# Shaping a minibinder against a YbgC/FadM thioesterase

The target is an acyl-CoA thioesterase of the YbgC/FadM family, and the binder is a 66-residue miniprotein.

Target sequence: MAYHATYLRWAERARTESLRDMGLPHSLMMERHDSILVVRRIEVEYWRPARLDDALVVETRVIAVKGVTLVLDQRMVQGAVTLAALRVELACVDRHGLRPKRIPEPWRSALSGAPGSTEKGE

Starting binder: NEPRFDLEIEIDDDGEIKEFEFENVSSSELKRILEILERAVENGARYKLVIEPDKDSYFYPLNFAL

In silico complex, binder last:
């Protein structure tokens, strides 16, 4: 089974849930600002295999909010052990024309001040 | 219409570094590559992988194809 592919999918869900937890879901950005966040680059390092049957947690932190760009760190963790680390660069684009645009408020301010978040994997 | 990716891979096997680059990789090919890398980690290696959507694709690689 391809655990690492599953972990990438859980990382995406964690990013989506982080926005929802802030009260600023991605769907609202699409509806009110015709904007979406797309992944431009993922850098991932895998250090250790996961233990079977133990819960895996995805931790997500905002590293930077830079005009059109959002940079996140995410970590795959079991207990006190970090299994993998990701750096994800996202860009805000117009939903219809897919051209870069500035991350709209209130997302920009909220992301700039966001605490870390966690999401449990399956 | 399928997303395509450019990949850079660094595998560290007990201090011996190997680097690979793949262009225009499909989602299914990426999943296969991840399976190979996973086995490397199970055998004690570590890896770093950089994934970028190809120039003509705005796709993010990660929701569904894996």
């Amino acid at each position: 089974m391809a655990y690492h592919a599953t972990y990438l999918r859980w990382a995406e869900r964690a990013r989506t849930e982080s926005l929802r937890d802030m009260g600023l879901p991605h769907s609202l950005m699409m509806e009110r600002h015709d904007s979406i966040l797309v992944v431009r680059r993922i850098e991932v390092e895998y250090w250790r295999p996961a233990r079977l049957d133990d819960a895996l947690v995805v931790e997500t932190r905002v590293i930077a909010v830079k005009g059109v760009t959002l940079v996140l760190d995410q970590r795959m963790v079991q207990g006190a052990v970090t299994l993998a680390a990701l750096r994800v660069e996202l860009a805000c684009v117009d939903r219809h024309g897919l051209r870069p645009k500035r991350i709209p408020e209130p997302w920009r301010s909220a992301l700039s001040g966001a605490p870390g978040s966690t999401e449990k994997g399956e | 219409n399928e997303p395509r990716f450019d990949l850079e891979i660094e595998i560290d096997d007990d201090g011996e570094i190997k680097e690979f680059e793949f262009e225009n990789v499909s989602s299914s090919e990426l999943k296969r590559i991840l399976e190979i890398l996973e086995r490397a980690v199970e055998n004690g290696a570590r890896y770093k992988l950089v994934i970028e959507p190809d120039k003509d694709s705005y796709f993010y690689p990660l929701n569904f194809a894996l």

The site includes a target strand running from I36 to Y46 and a helical surface that carries H4, A5, L8, E12 and R15. The binder's third strand pairs with the target strand, its first helix lies near target H4, and its C-terminal loop reaches toward target V38 and V39.

All structures and effects here are computed, not measured, with each outcome reflecting how a predicted interface is rated. Each mutant is built on the best design so far and compared with it, and its changes are dropped unless noted.

## 1. L37A, Y47T, I51V

Binder L37 grazes target H4, while Y47 packs against target H4 and Y46 and hydrogen-bonds to the histidine. I51 pairs its backbone with target I42. Predicted affinity falls sharply.

The binder shifts, and although A37 reaches target Y46, T47 and V51 keep only their backbone bonds. Strand pairing alone seems insufficient, but any of the three smaller side chains could be responsible.

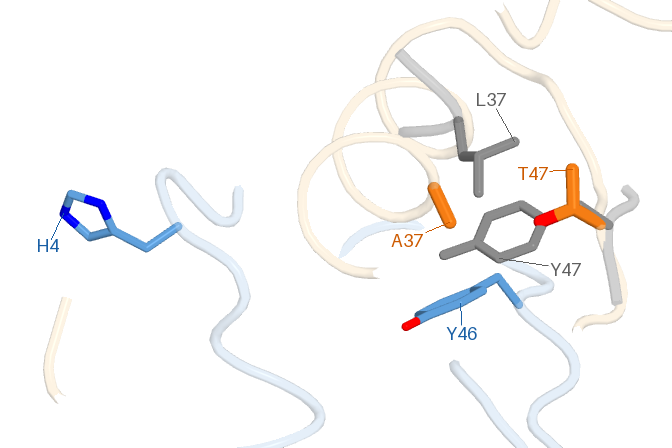
Y47T and L37A near target H4 and Y46, with old side chains gray, new ones orange and target residues blue. Throughout, dashed lines are the polar contacts of just the one model drawn; a bond that most other predictions lack is treated as absent in the text.

## 2. Y47F, Y58D, P61F

Binder Y47 hydrogen-bonds to target H4, Y58 rests on target V38 and L98, and P61 on target V39. The mutant is predicted to weaken binding.

In a shifted pose, F47 still packs on target Y46 but has no hydroxyl to offer H4, and D58 makes no lasting contact. F61 finds target V38, R40, A91 and V93, apparently too little compensation.

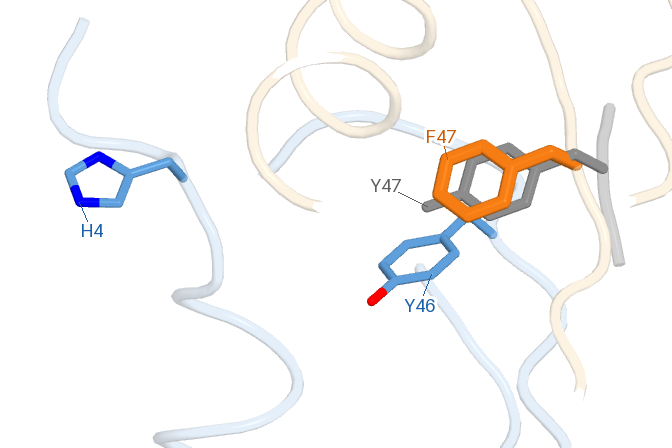
Y47F beside target H4 and Y46.

## 3. L34N, E42D, F59L

Binder L34 sits against target A5, whereas E42 and F59 have no steady partners. Predicted binding is much weaker.

No reliable pose emerges, so new contacts cannot be read. One plausible cause is the polar asparagine, which suits neither a helix nor an alanine neighbor as well as leucine does.

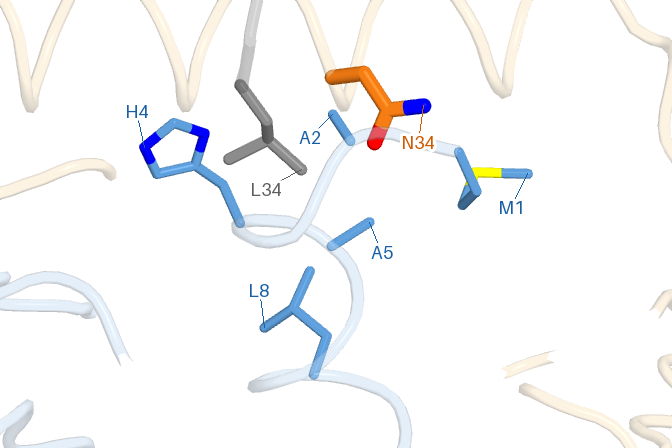
L34N with target M1, A2, H4, A5 and L8.

## 4. I51P, E52Y, N63H

Binder I51 pairs with target I42, E52 forms a salt bridge with target R41, and N63 touches target E12. The combination is computed to be strongly unfavorable.

The binder's placement becomes uncertain. Proline lacks the backbone NH used in strand pairing and tyrosine cannot form the salt bridge, so either could contribute.

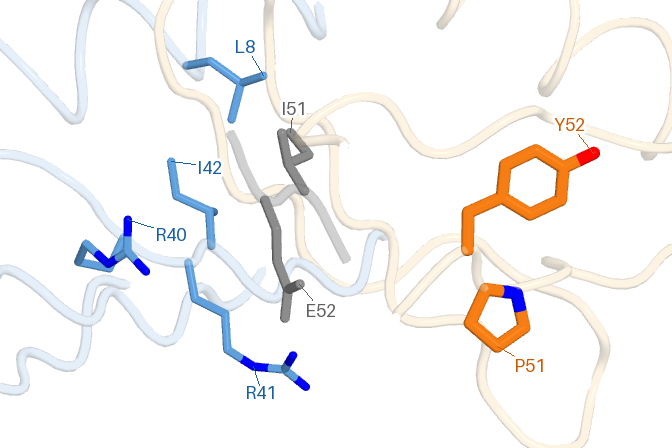
I51P and E52Y, laid onto the earlier pose, near target L8, R40, R41 and I42.

## 5. V50I, F64L, A65G

Binder V50 lies against target R41 and E43, while F64 and A65 make no stable contact. Predicted affinity rises, and this becomes the best design so far.

I50 keeps the same partners and G65 remains free, but L64 now packs on target L8 and I42. The smaller, more flexible leucine probably fits this hydrophobic patch better than a ring, though its effect is not isolated.

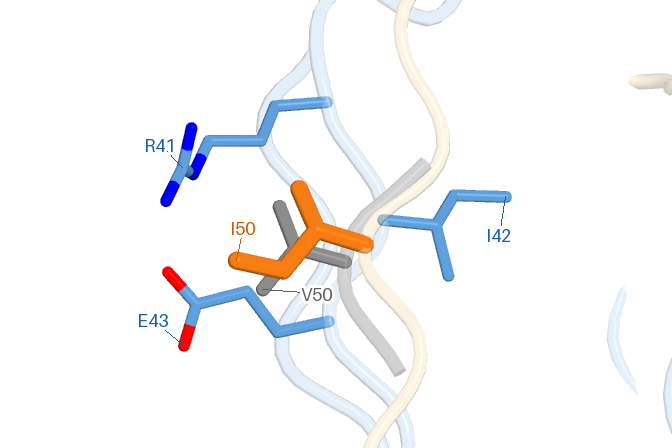
V50I alongside target R41, I42 and E43.

## 6. R46H, N63G

Binder R46 leans on target W47, and N63 on target E12. The pair is predicted to strengthen binding, and both changes are carried forward.

H46 still packs on the tryptophan, while G63 only brushes target E12, R15 and V39. Elsewhere, binder P53 gains target V39, P61 gains target I36 and L62 gains target L19. Glycine's flexibility may let the loop settle closer, although H46 could share the credit.

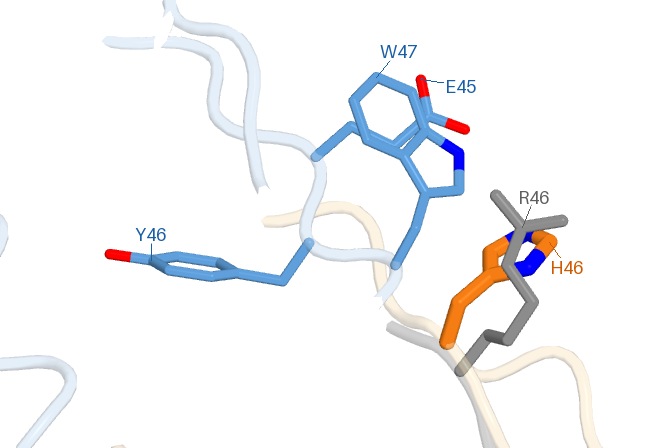
R46H with target E45, Y46 and W47.

## 7. L34S, L37H, L62Q

Binder L34 packs on target H4 and A5, and L37 grazes that histidine. L62 nestles among target T16, L19, H26, L37 and L90, with backbone bonds to target R15 and L37. These changes are predicted to diminish binding greatly.

The pose moves: S34 hydrogen-bonds to target Y46, H37 has no steady partner, and Q62 merely skims target E12 and H26. A polar amide is probably a poor occupant for the largely hydrophobic pocket.

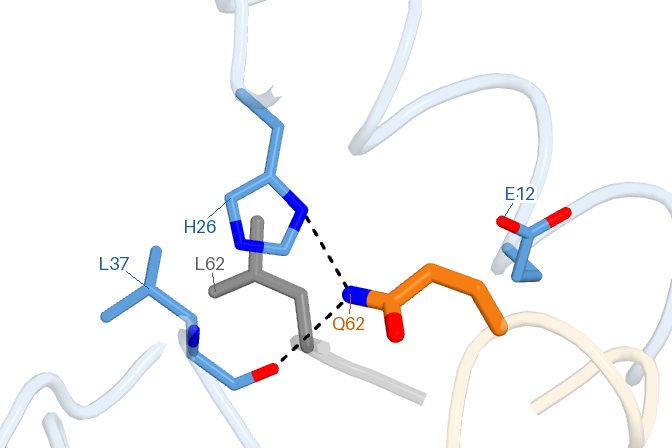
L62Q near target E12, H26 and L37, with the old binder laid onto the new pose.

## 8. E52F, L64H

Binder E52 makes the salt bridge to target R41, and L64 now rests on target V39 and I42. Predicted affinity drops steeply.

F52 touches the arginine without pairing with its charge, and H64 leaves the hydrophobic patch for a faint contact with target E12. Binder L62 also loses target R15 and T16, suggesting that the loop's contacts depend on one another.

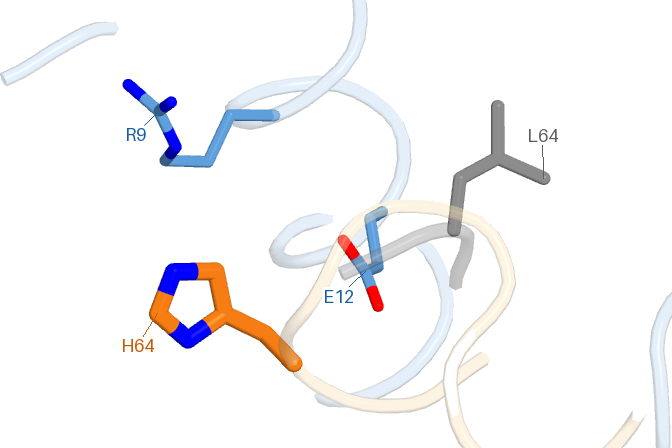
L64H near target R9 and E12, with the old binder laid onto the new pose.

## 9. L37Q, I51Q

Binder L37 lightly touches target H4, and I51 shares backbone bonds with target I42. With two glutamines, predicted binding is far weaker.

The prediction settles on no dependable pose. Glutamine can still pair as a strand, so the trouble may lie in lost hydrophobic packing, at the interface or within the binder.

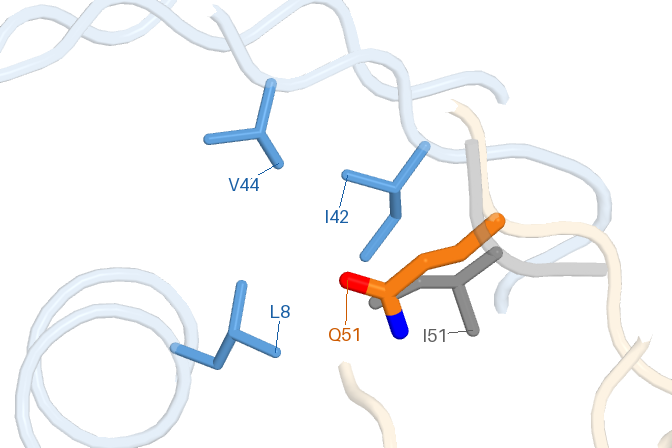
I51Q among target L8, I42 and V44.

## 10. E38L, Y47F, I51Y

Binder E38 hydrogen-bonds to the backbone of target Y3, Y47 hydrogen-bonds to target H4, and I51 pairs with target I42. The set is computed to be highly unfavorable.

L38 and F47 cannot make those side-chain bonds. Y51 bonds to target H4 and packs on target L8, I42 and V44, but binder L34 loses target A5 and L49 loses its packing on target V44. The large ring may crowd its neighbors.

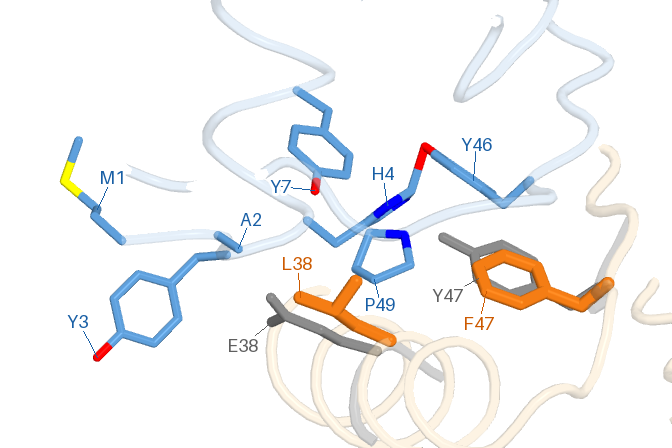
Y47F and E38L with target M1, A2, Y3, H4, Y7, Y46 and P49.

## 11. I51R, E52M, P61V

Binder I51 and E52 engage target I42 and R41, and P61 packs on target H26 and I36. The mutant is predicted to weaken binding severely.

No trustworthy pose is found. Adding an arginine and removing an acid beside target R40 and R41 probably works against charge pairing, and valine gives up proline's rigidity.

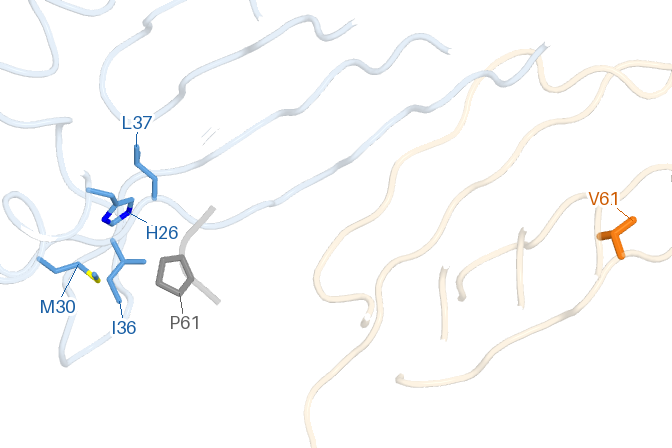
P61V, laid onto the earlier pose, near target H26, M30, I36 and L37.

## 12. H46R, K48R, G63D

Binder H46 packs on target W47, K48 skims target E43 to E45, and G63 brushes target E12, R15 and V39. Predicted affinity falls by a wide margin.

R46 keeps the tryptophan and R48 gains a salt bridge to target E43. However, D63 has no steady partner, and binder L62 loses target R15 and T16. An acid near target E12, replacing a flexible glycine, may unsettle the loop.

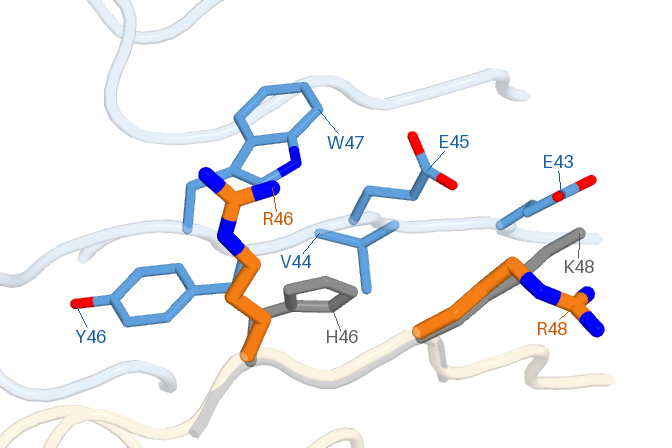
K48R and H46R along target E43, V44, E45, Y46 and W47.

## 13. L49V, F59Y, L62T

Binder L49 pairs with and packs on target V44, F59 now lies on target V38 and L98, and L62 fills its pocket. A large fall in affinity is predicted.

V49 keeps the backbone pairing but packs on target Y46 instead, and Y59 makes only glancing contacts. T62 just brushes target E12 and V39, and is probably too short and polar for the pocket.

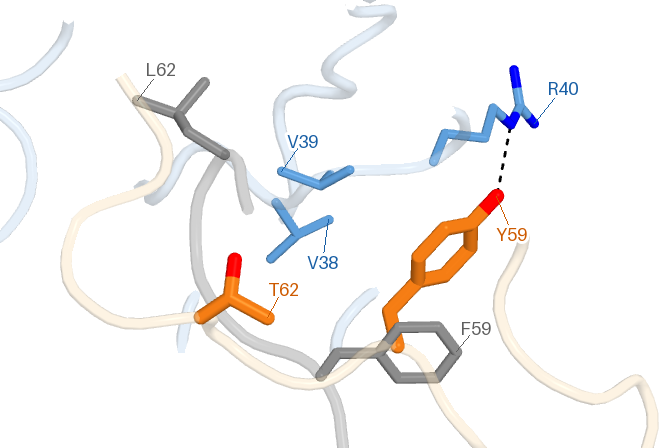
L62T and F59Y near target V38, V39 and R40, with the old binder laid onto the new pose.

## 14. L30F, K48H, Y60P

Binder L30 has no steady contact, K48 skims target E43 to E45, and Y60 grazes target L37 and V38. Predicted binding is stronger, making this the best design so far.

H48 hydrogen-bonds to target E43 and packs on E43 and E45. F30 brushes target L8, and P60, without a partner, may stiffen the loop. Binder Y47 gains a hydrogen bond to target Y7, and I51 reaches target L8. The benefit may thus be spread across several contacts.

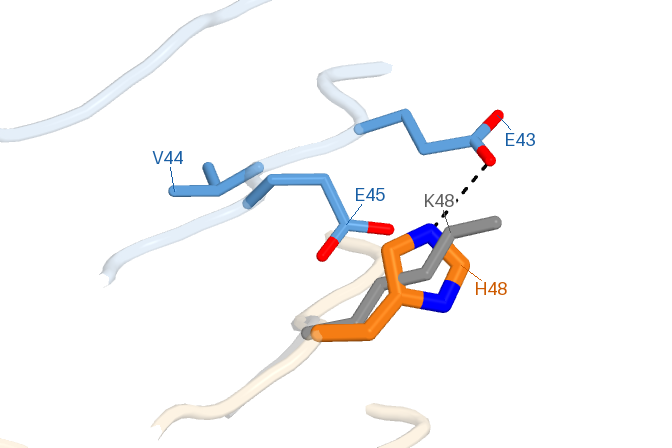
K48H beside target E43, V44 and E45.

## 15. L62M, L64A, L66K

Binder L62 occupies its pocket, L64 covers target L8, V39 and I42, and the backbone of L66 bonds to target R9. Replacing all three is predicted to diminish binding drastically.

The pose shifts, leaving M62 with only a backbone bond to target E12, A64 without a partner, and K66 near the like charge of target R20. Losing two hydrophobic anchors probably releases the loop.

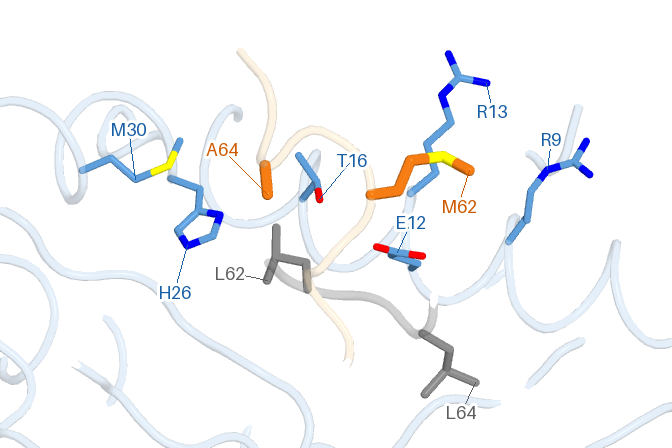
L62M and L64A with target R9, E12, R13, T16, H26 and M30, the old binder laid onto the new pose.

## 16. L34F, L49A, Y58E

Binder L34 packs on target H4, A5 and L8, L49 on target V44, and Y58 on target L98. The result is computed to be unfavorable.

The binder moves, F34 only grazes target A5 and Y7, A49 retains just its backbone pairing, and E58 loses contact. Phenylalanine may be too bulky at 34, while the other two changes give up hydrophobic surface.

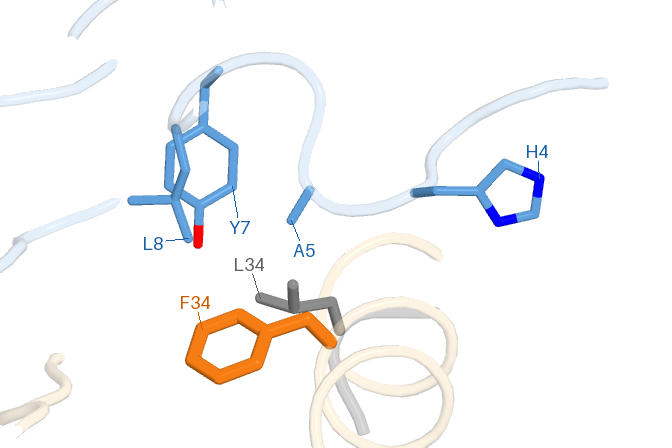
L34F facing target H4, A5, Y7 and L8.

## 17. H48Y, F59H, L62I

Binder H48 hydrogen-bonds to target E43, F59 now packs on target V39, and L62 sits in its pocket. Predicted affinity falls heavily.

Y48 reproduces the histidine's contacts, which points toward the loop. There, H59 only skims target L98 and I62 keeps only target H26. Isoleucine is as hydrophobic as leucine, so the pocket may select for shape as well.

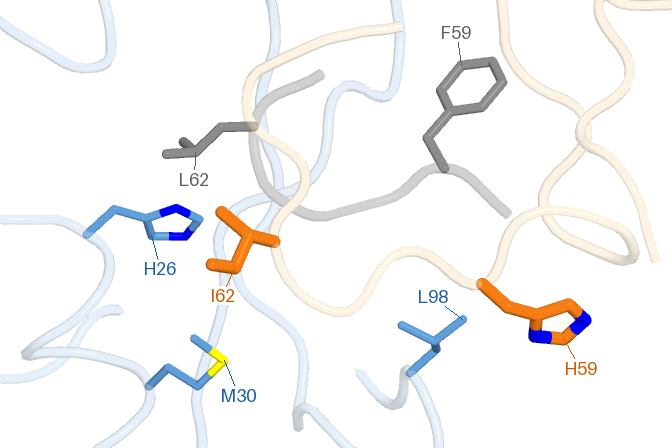
L62I and F59H near target H26, M30 and L98, with the old binder laid onto the new pose.

## 18. L34H, A45W, I50Y

Binder L34 covers target H4, A5 and L8, A45 brushes target W47, and I50 lies on target R41 and E43. Predicted binding is very much weaker.

H34 hydrogen-bonds to target Y46 and the backbone of H4 but abandons A5 and L8. W45 finds no partner, and Y50 keeps its two. Binder Y47 and H48 lose their bonds to target Y7 and E43, so the new polar contacts apparently fail to repay the disruption.

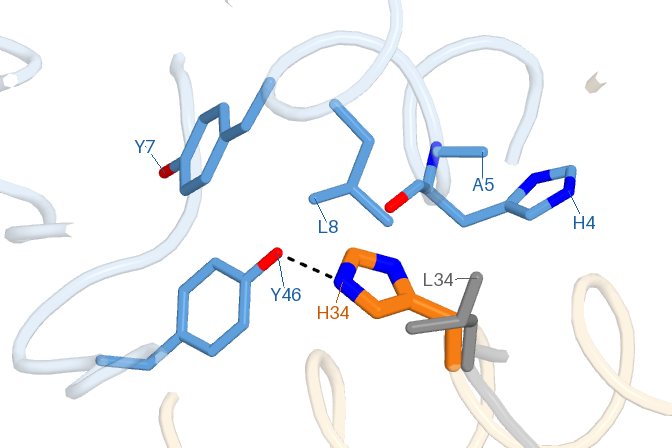
L34H with target H4, A5, Y7, L8 and Y46.

## The best design and what the target wants

Mutant 14 is the best overall, with a confidently modelled interface and much stronger predicted binding than the start. It carries L30F, R46H, K48H, V50I, Y60P, N63G, F64L and A65G.

Final binder: NEPRFDLEIEIDDDGEIKEFEFENVSSSEFKRILEILERAVENGAHYHLIIEPDKDSYFPPLGLGL

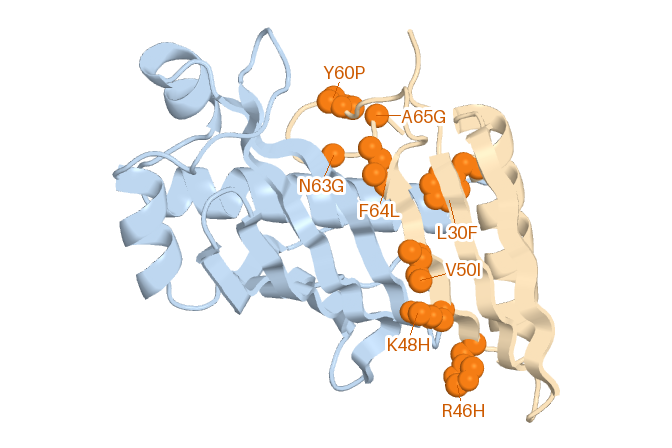
The final complex, with the target pale blue, the binder pale orange and the side chains that differ from the start as orange spheres.

Because changes came in groups, preferences at single positions are inferences. The predictions favor an intact strand in which binder Y47, L49 and I51 pair with target Y46, V44 and I42. They favor tyrosine's hydroxyl at 47, medium-sized aliphatic side chains at 49 to 51, and glutamate at 52 opposite target R41. Histidines at 46 and 48 suit target W47 and E43, although other residues reach the same partners.

Three binder leucines appear to anchor the rest: L34 on target H4, A5 and L8, L64 on target L8, V39 and I42, and L62 in the pocket around target L19, L37 and L90. In the loop, the predictions also favor glycine at 63, proline at 61 and aromatic rings at 58 and 59.

They disfavor polar or differently shaped replacements for those leucines, acids at 58 or 63, and every substitute tried at 51. A new hydrogen bond or salt bridge is not expected to help when the hydrophobic anchors loosen along with it.